# A minibinder for an archaeal RNA 2',3'-cyclic phosphodiesterase

The target, RNA 2',3'-cyclic phosphodiesterase from Hadesarchaea archaeon: MVRLFIAVNLPDDLRGRLVSVQEQLPKHGLKLVEPENLHLTLKFLGEVREGTVSEVARAMTEVVADQASFEVEIAGLGAFPDLRRPRVVWAGVTRGKQDVMSLQARLEDALQPLGFQREKDFHPHVTLARVKLPAAARMIADVVRGAKSAVFGSFAVREVDLVKSTLTPKGPIYEKILSARLREASS

The starting binder, 94 residues long: QFEVHFVSNFMPENEDEYEIYDFDFLELAKLPPFPPSPSSLSAASSSSSGYLQLYRDKSNPNKYYLDIGEKLFKKMSEEEFREAFKVALKKAKQ

The two are predicted to dock like this:
Amino acid sequence: MVRLFIAVNLPDDLRGRLVSVQEQLPKHGLKLVEPENLHLTLKFLGEVREGTVSEVARAMTEVVADQASFEVEIAGLGAFPDLRRPRVVWAGVTRGKQDVMSLQARLEDALQPLGFQREKDFHPHVTLARVKLPAAARMIADVVRGAKSAVFGSFAVREVDLVKSTLTPKGPIYEKILSARLREASS
Amino acid sequence: QFEVHFVSNFMPENEDEYEIYDFDFLELAKLPPFPPSPSSLSAASSSSSGYLQLYRDKSNPNKYYLDIGEKLFKKMSEEEFREAFKVALKKAKQ
Repeated sequence: MVRLFIAVNLPDDLRGRLVSVQEQLPKHGLKLVEPENLHLTLKFLGEVREGTVSEVARAMTEVVADQASFEVEIAGLGAFPDLRRPRVVWAGVTRGKQDVMSLQARLEDALQPLGFQREKDFHPHVTLARVKLPAAARMIADVVRGAKSAVFGSFAVREVDLVKSTLTPKGPIYEKILSARLREASS
Repeated sequence: QFEVHFVSNFMPENEDEYEIYDFDFLELAKLPPFPPSPSSLSAASSSSSGYLQLYRDKSNPNKYYLDIGEKLFKKMSEEEFREAFKVALKKAKQ
């Protein structure tokens, strides 16, 4: 069994700006996502049999190759499920959100015959932190509200990664299995 | 029987995979049969080390992760971890 997800990696300058945002969060009661692990998840696959990994990779590559490259803007902060009892603090996708949603839906369609259930309420986001103490909620809400209009950066989505996750006592270790290239825009 | 993983930085990519229960370690420490060691109680009293979260895998309901603040994680014995799991599990079922 291999734990897999499909994601878009972030450019270094945007990653640096998100790290600066993470530093504004309460120092207690949260665990921050490691800078190298910041990403935009398209589909979490969970535990996948090793014999199925090549079928997943093929399905992903075919879908992604048929997608024209597009720009995304990472902007605004939010929390799941809400600001009263937040569990996850995230940065949102504004411009390009519909392109991300469309690509994600096509990945879902291609993966369904392999036994992967469709996600009900996909919302594009970059997870910044996970809440460990409920007492942090008020300070989180203040930071999130203060950053509703903040823009962290934009980039062109040119690749989608199949990523292996190993959960360790000290946090996850991510290994890129392969990358699929999007189709270049007409020039 | 249960498969239990003791961790200090559990960061699953998708929390919807789990049932999640939040505890304050000092509140759990008041419940029998659990008194933790004095050093574990002291570690829990200092700053952000007092959290305890129990994650139950929805797709494998006998699999759990017990996520404990880093200071506690370093101080607790294996016996203390197992007692913390038993107390947390019993409380979660209430």

The target's site combines basic residues (Arg3, Lys31, Arg87, Arg130, Lys132) with nonpolar surfaces such as Phe44 and Leu167. The binder meets it with a loop spanning residues 8 to 17 and with several strands.

All structures and binding outcomes here are computed predictions, not measurements. Each mutant is compared with the working design, the best so far.

## The contact loop and its surroundings

Problem: Does S8A+N9D reduce the binder's predicted affinity?

Solution: No, predicted affinity seems steady. Binder Ala8 keeps the backbone-to-backbone hydrogen bond with target Pro169 but lacks serine's side-chain bond. Binder Asp9 gives up asparagine's hydrogen bonds to target Pro169, Lys170 and Gly171, and rests against target Lys31. The lost bonds appear dispensable or compensated, and the working design stays.

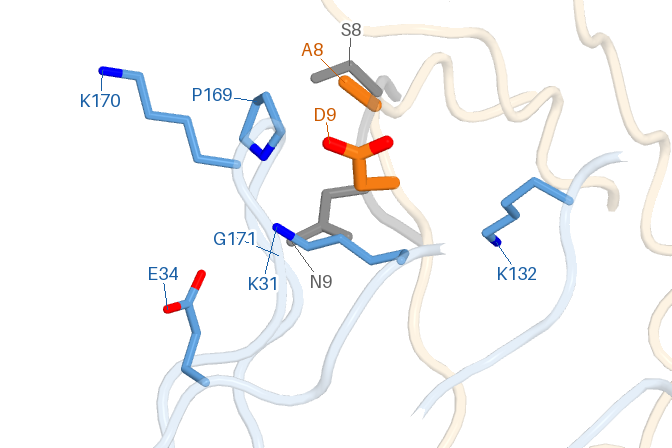
S8A+N9D near target Lys31 and Pro169 to Gly171, with old side chains gray, new ones orange and target residues blue. Here and below, any dashes link polar atoms that lie close in one sampled model; the description keeps to bonds found in a majority of the models.

Problem: In your view, does Y18E make the modelled binder stick better?

Solution: No, it makes predicted binding far worse. Binder Tyr18, in the second strand, only grazes target Arg3 and Leu167, and the mutant cannot be placed reliably. Those contacts do not explain so large a loss; the ring may support the binder's own structure. Tyrosine stays.

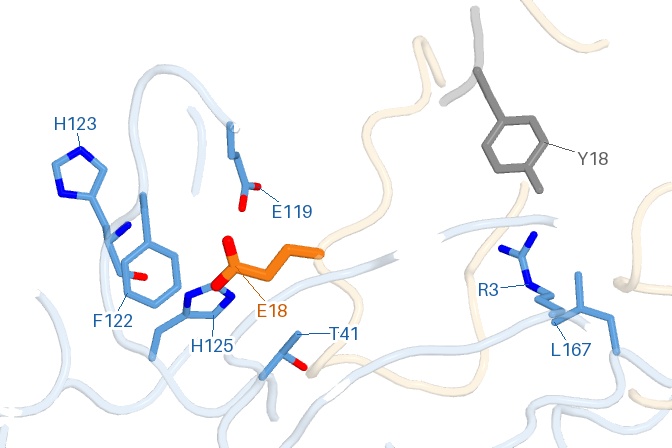
Y18E laid onto the earlier pose, near target Arg3, His125 and Leu167.

Problem: Compared with the working design, does P32L have improved predicted binding?

Solution: No, predicted binding is on a par. Neither proline nor leucine at this binder loop position touches the target consistently, which fits the neutral result. The mutation is not kept.

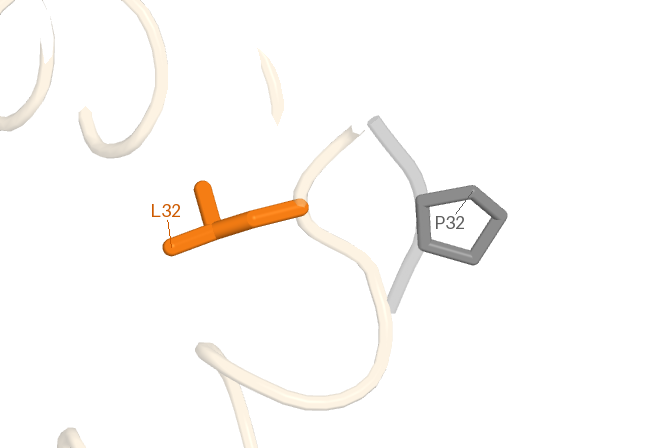
P32L, with the old binder laid onto the new pose and no target residue close enough to draw.

## Around target Lys31, Arg87 and Leu167

Problem: True or false: with S48L+Y51E, the binder is no longer predicted to bind as well.

Solution: True, it is predicted to bind less well. Binder loop residue 48 touches target His28 as either serine or leucine. In the third strand, binder Tyr51 lies against target Lys31, Lys132 and Leu133, whereas Glu51 reaches only the leucine. Lost ring packing is a plausible cause, though the pair cannot separate the mutations. Both are dropped.

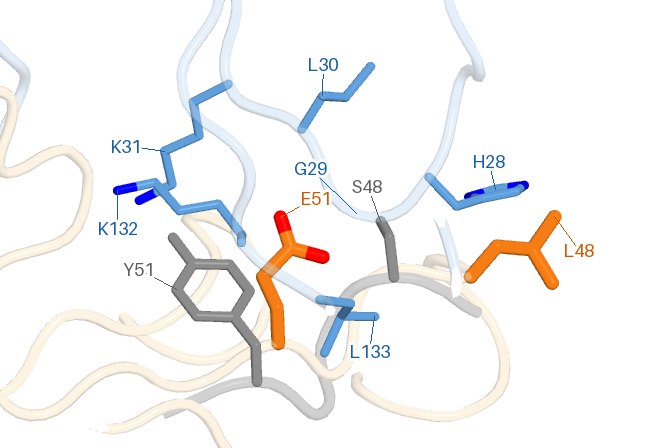
S48L+Y51E beside target His28, Lys31, Lys132 and Leu133.

Problem: Does I20E reduce the computed affinity?

Solution: Yes, computed affinity seems to fall sharply. Binder Ile20, in the second strand, leans on target Arg87. Glutamate might seem a natural partner for arginine, yet the mutant has no dependable pose. The position may need nonpolar bulk against arginine, or isoleucine's preference for strands. Isoleucine stays.

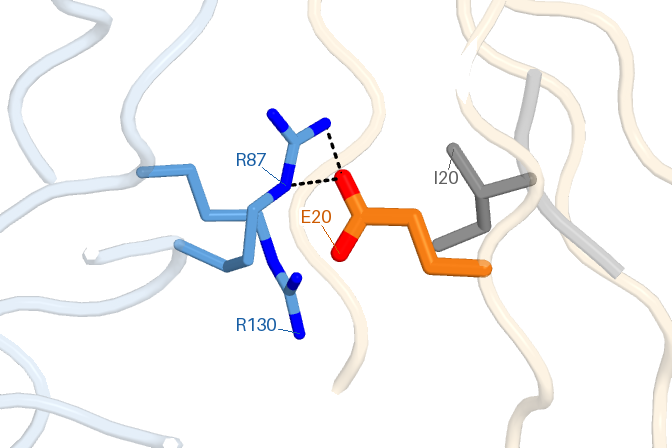
I20E with target Arg87 and Arg130.

Problem: Would you expect Y51Q to make the modelled binder stick better?

Solution: No, it makes predicted binding worse. The mutant's placement is too uncertain to show what replaces the packing of binder Tyr51 against target Lys31, Lys132 and Leu133. Since neutral glutamine alone does harm, the ring's broad surface probably matters here. Tyrosine is retained.

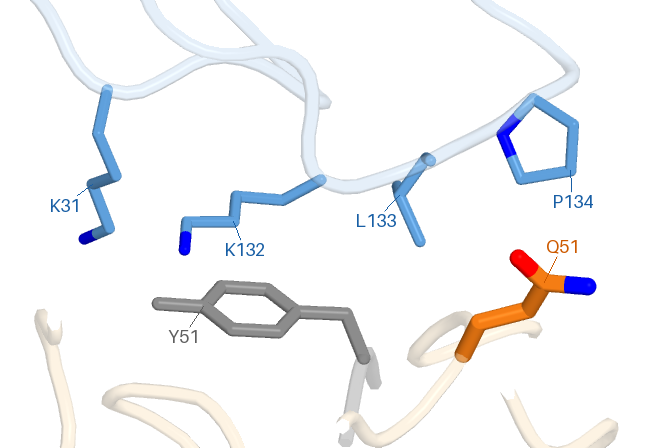
Y51Q with target Lys31, Lys132 and Leu133.

Problem: Against the working design, does F10D+E13N show improved predicted binding?

Solution: No, predicted binding declines. In the contact loop, binder Phe10 touches target Leu167 and has a backbone hydrogen bond with target Lys132; Asp10 instead meets target Pro169. Binder Glu13 forms a salt bridge with target Arg3 and hydrogen bonds with target Ser165 and Tyr174, while the shorter, neutral Asn13 lies by target Lys31, Val33 and Arg130. The binder shifts, losing backbone bonds to target Pro169. Either mutation could have removed an anchor, and neither is kept.

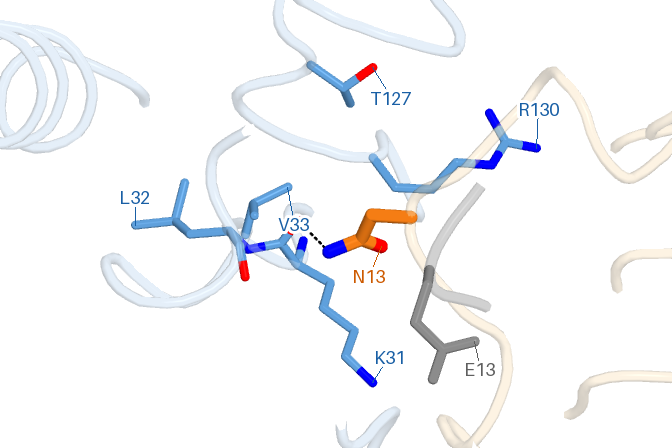
E13N near target Lys31, Val33 and Arg130, with the old binder laid onto the new pose.

Problem: True or false: E15Q+I20A is predicted to bind less well than the working design.

Solution: True, modelled binding weakens. Binder Glu15 forms salt bridges from the loop to target Arg87 and Arg130, and binder Ile20 touches that same Arg87. The mutations remove charge and bulk together, and no reliable pose emerges. Either loss might be responsible, and both residues stay as they are.

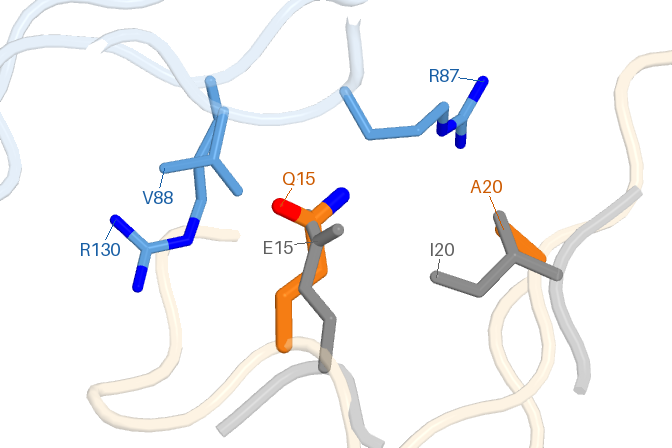
E15Q+I20A with target Arg87, Val88 and Arg130.

Problem: Does F6Q+Y65L lower the predicted affinity?

Solution: Yes, predicted affinity seems to decrease. Binder Phe6 and Tyr65, in the first and fourth strands, only brush target Pro169 and Leu167, respectively. Binder Leu65 now packs against that leucine, while Gln6 has no lasting contact. The pose shifts and binder Ser8 and Asn9 lose hydrogen bonds, so one or both rings may help position the loop. The pair is discarded.

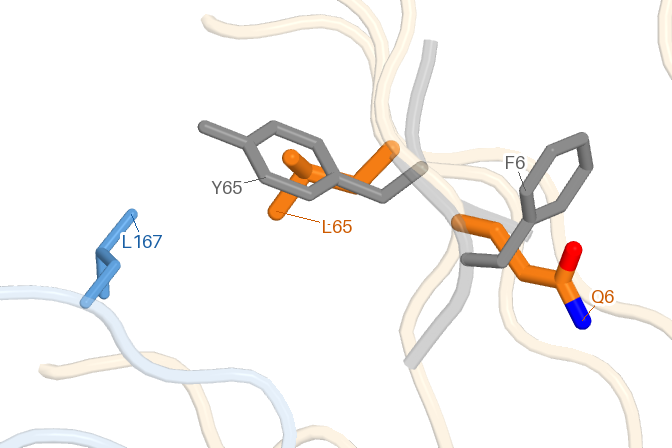
F6Q+Y65L with target Leu167.

## Facing target His28, Arg130 and Lys132

Problem: What is your view: does S48G make the modelled binder stick better?

Solution: Yes, it improves predicted binding. Binder Ser48 touches target His28, whereas Gly48 has no persistent contact, and binder Glu15 also stops packing against target Arg130. These losses do not explain the gain; perhaps glycine allows its loop a less strained shape. S48G enters the working design.

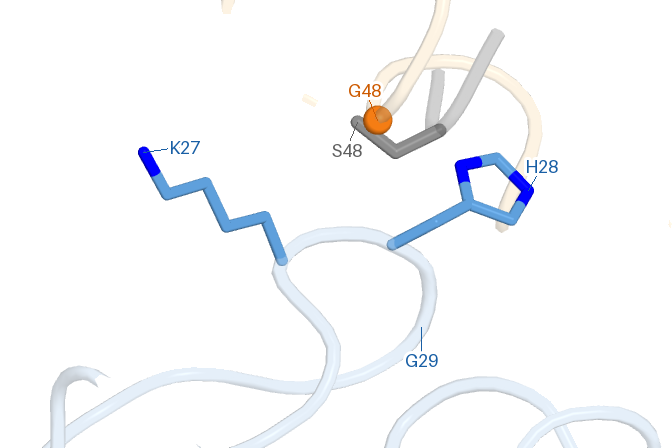
S48G near target Lys27, His28 and Gly29.

Problem: Compared with this working design, does M11D+Q53I have improved predicted binding?

Solution: Yes, predicted binding improves. Binder Met11 lies against target Lys31, Val33, Arg130 and Pro172. Asp11 loses the valine contact but forms a salt bridge with the arginine, despite the like charge of nearby target Glu34. In the third strand, binder Ile53 still packs against target Lys132, without glutamine's hydrogen bonds to target Val131 and Lys132.

Binder Pro12 gains contacts with target Arg3 and Arg130, while binder residues 7 to 9 lose contacts with target Pro169. The salt bridge may help, as may isoleucine's suitability for a strand, but neither is tested alone. Both mutations carry forward.

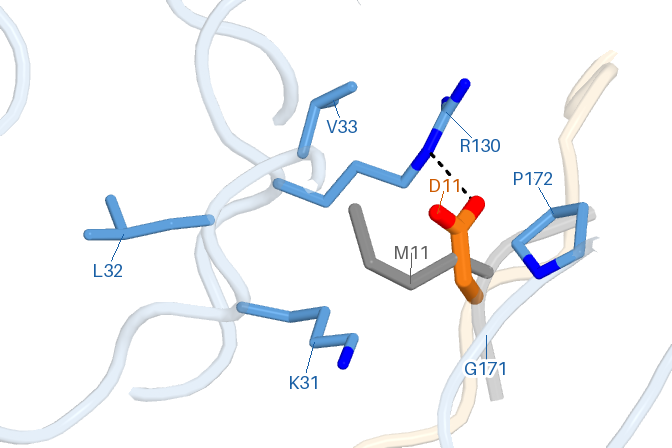
M11D among target Lys31, Val33, Arg130 and Pro172.

## Beyond the rim of the interface

Problem: True or false: with E78K, predicted binding falls below that of the working design.

Solution: False; it is predicted to bind just as well. Binder residue 78 sits in a helix and has no regular target contact with either charge, so the reversal probably matters little to the interface. It is not adopted.

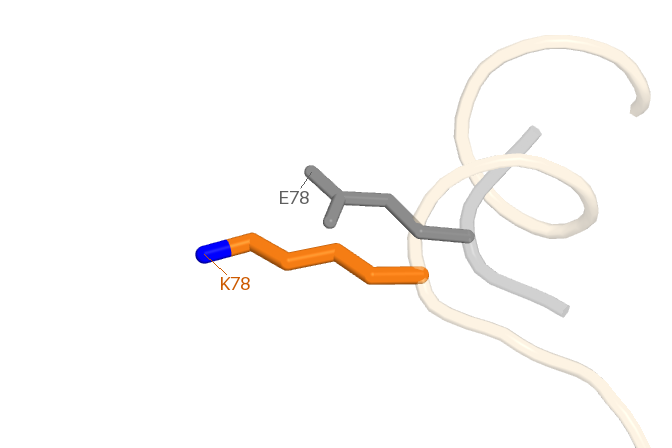
E78K, with no target residue near enough to show.

Problem: Does P33S+F81K reduce the modelled affinity?

Solution: No, modelled affinity seems to increase. Binder positions 33, in a loop, and 81, in a helix, lack stable target contacts before and after. Binder Ser47 newly touches target His28, but the contacts offer little explanation. An indirect effect on the fold is possible, from either mutation. Both join the working design.

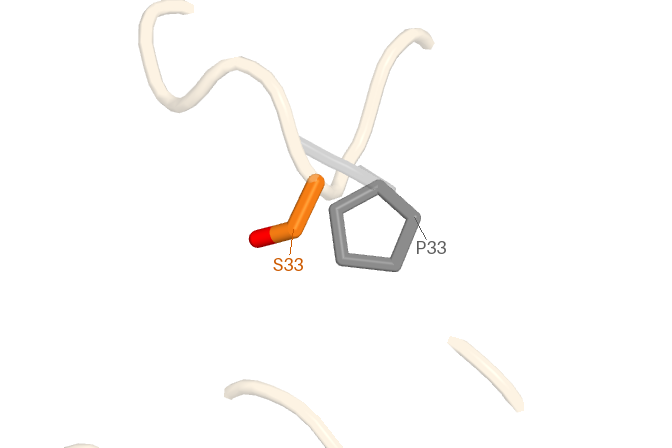
P33S, with no target residue within drawing range.

## The middle of the contact loop

Problem: Do you think D11Y+P12Y makes the modelled binder stick better?

Solution: No, it makes predicted binding much worse. Binder Tyr11 touches target Pro172 and hydrogen-bonds to target Tyr174, but forfeits aspartate's salt bridge with target Arg130. Binder Tyr12 packs against that arginine as proline does, while its backbone bond moves from target Arg3 to Arg130. Binder Phe10 and Glu13 lose contact with target Leu167. Lost charge, added bulk or lost proline rigidity could each contribute. Neither mutation is kept.

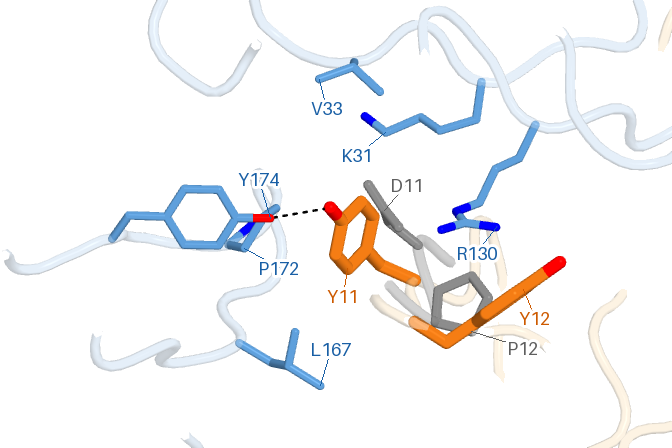
D11Y+P12Y with target Arg130, Leu167, Pro172 and Tyr174.

Problem: Relative to the working design, does E13F have improved predicted binding?

Solution: No, predicted binding declines steeply. Binder Phe13 packs against target Phe5, His39, Thr41, Phe44 and Tyr174, and keeps the backbone bond with target Arg130. It cannot reproduce glutamate's salt bridge to target Arg3 or hydrogen bonds to target Ser165 and Tyr174. Packing apparently cannot replace this polar network, so glutamate stays.

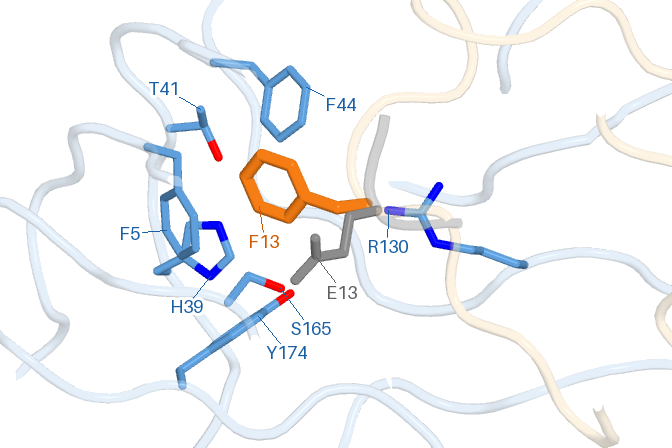
E13F among target Phe5, Phe44, Ser165 and Tyr174.

Problem: True or false: with E15W, the binder is no longer expected to bind as well.

Solution: True, it is expected to bind far less well. In the working design, binder Glu15 rests on target Arg87, without its starting salt bridges. Trp15 instead meets target Phe80, Pro81 and Val88. An acid may still suit the nearby arginines better than a bulky neutral ring, and the mutation is rejected.

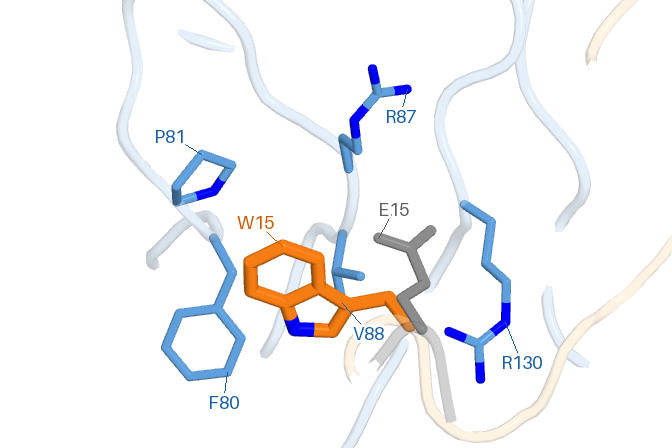
E15W with target Phe80, Pro81, Arg87 and Val88.

## The interface as a whole

The best design carries M11D+P33S+S48G+Q53I+F81K and is predicted to bind far better than the starting binder, with a confidently modelled interface.

Its sequence: QFEVHFVSNFDPENEDEYEIYDFDFLELAKLPSFPPSPSSLSAASSSGSGYLILYRDKSNPNKYYLDIGEKLFKKMSEEEKREAFKVALKKAKQ

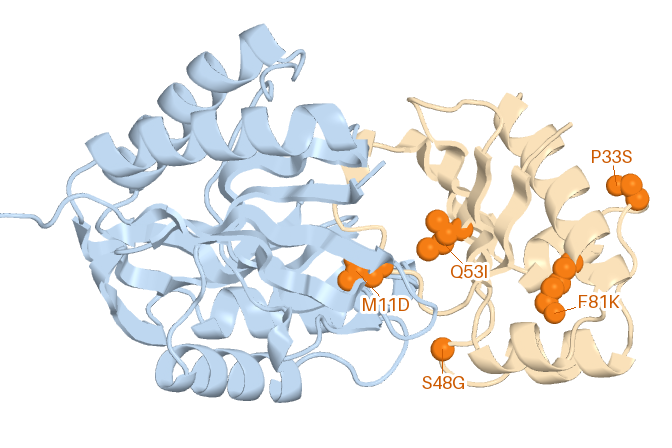
The final complex, with the target pale blue, the binder pale orange and side chains that differ from the start as orange spheres.

The predictions favor an acidic loop facing the target's arginines. Binder Glu13 has the clearest support, engaging target Arg3, Ser165 and Tyr174. Binder Glu15 is preferred to tryptophan beside target Arg87, and binder Asp11, favored together with Ile53, pairs with target Arg130. Binder Glu17, Asp22 and Asp67 form salt bridges with target Arg3, Arg87 and Lys132, respectively, though no mutant tests them.

On the binder's strands, the predictions favor nonpolar or aromatic side chains: Tyr18, Ile20 against target Arg87, and Tyr51 against target Lys132 and Leu133. They also favor binder Gly48 and the Ser33 and Lys81 pair, for less clear reasons. They argue against glutamate at binder positions 18 and 20, despite the basic site, against losing the ring at 51, and against adding large aromatics at 13, at 15, or at 11 and 12 together.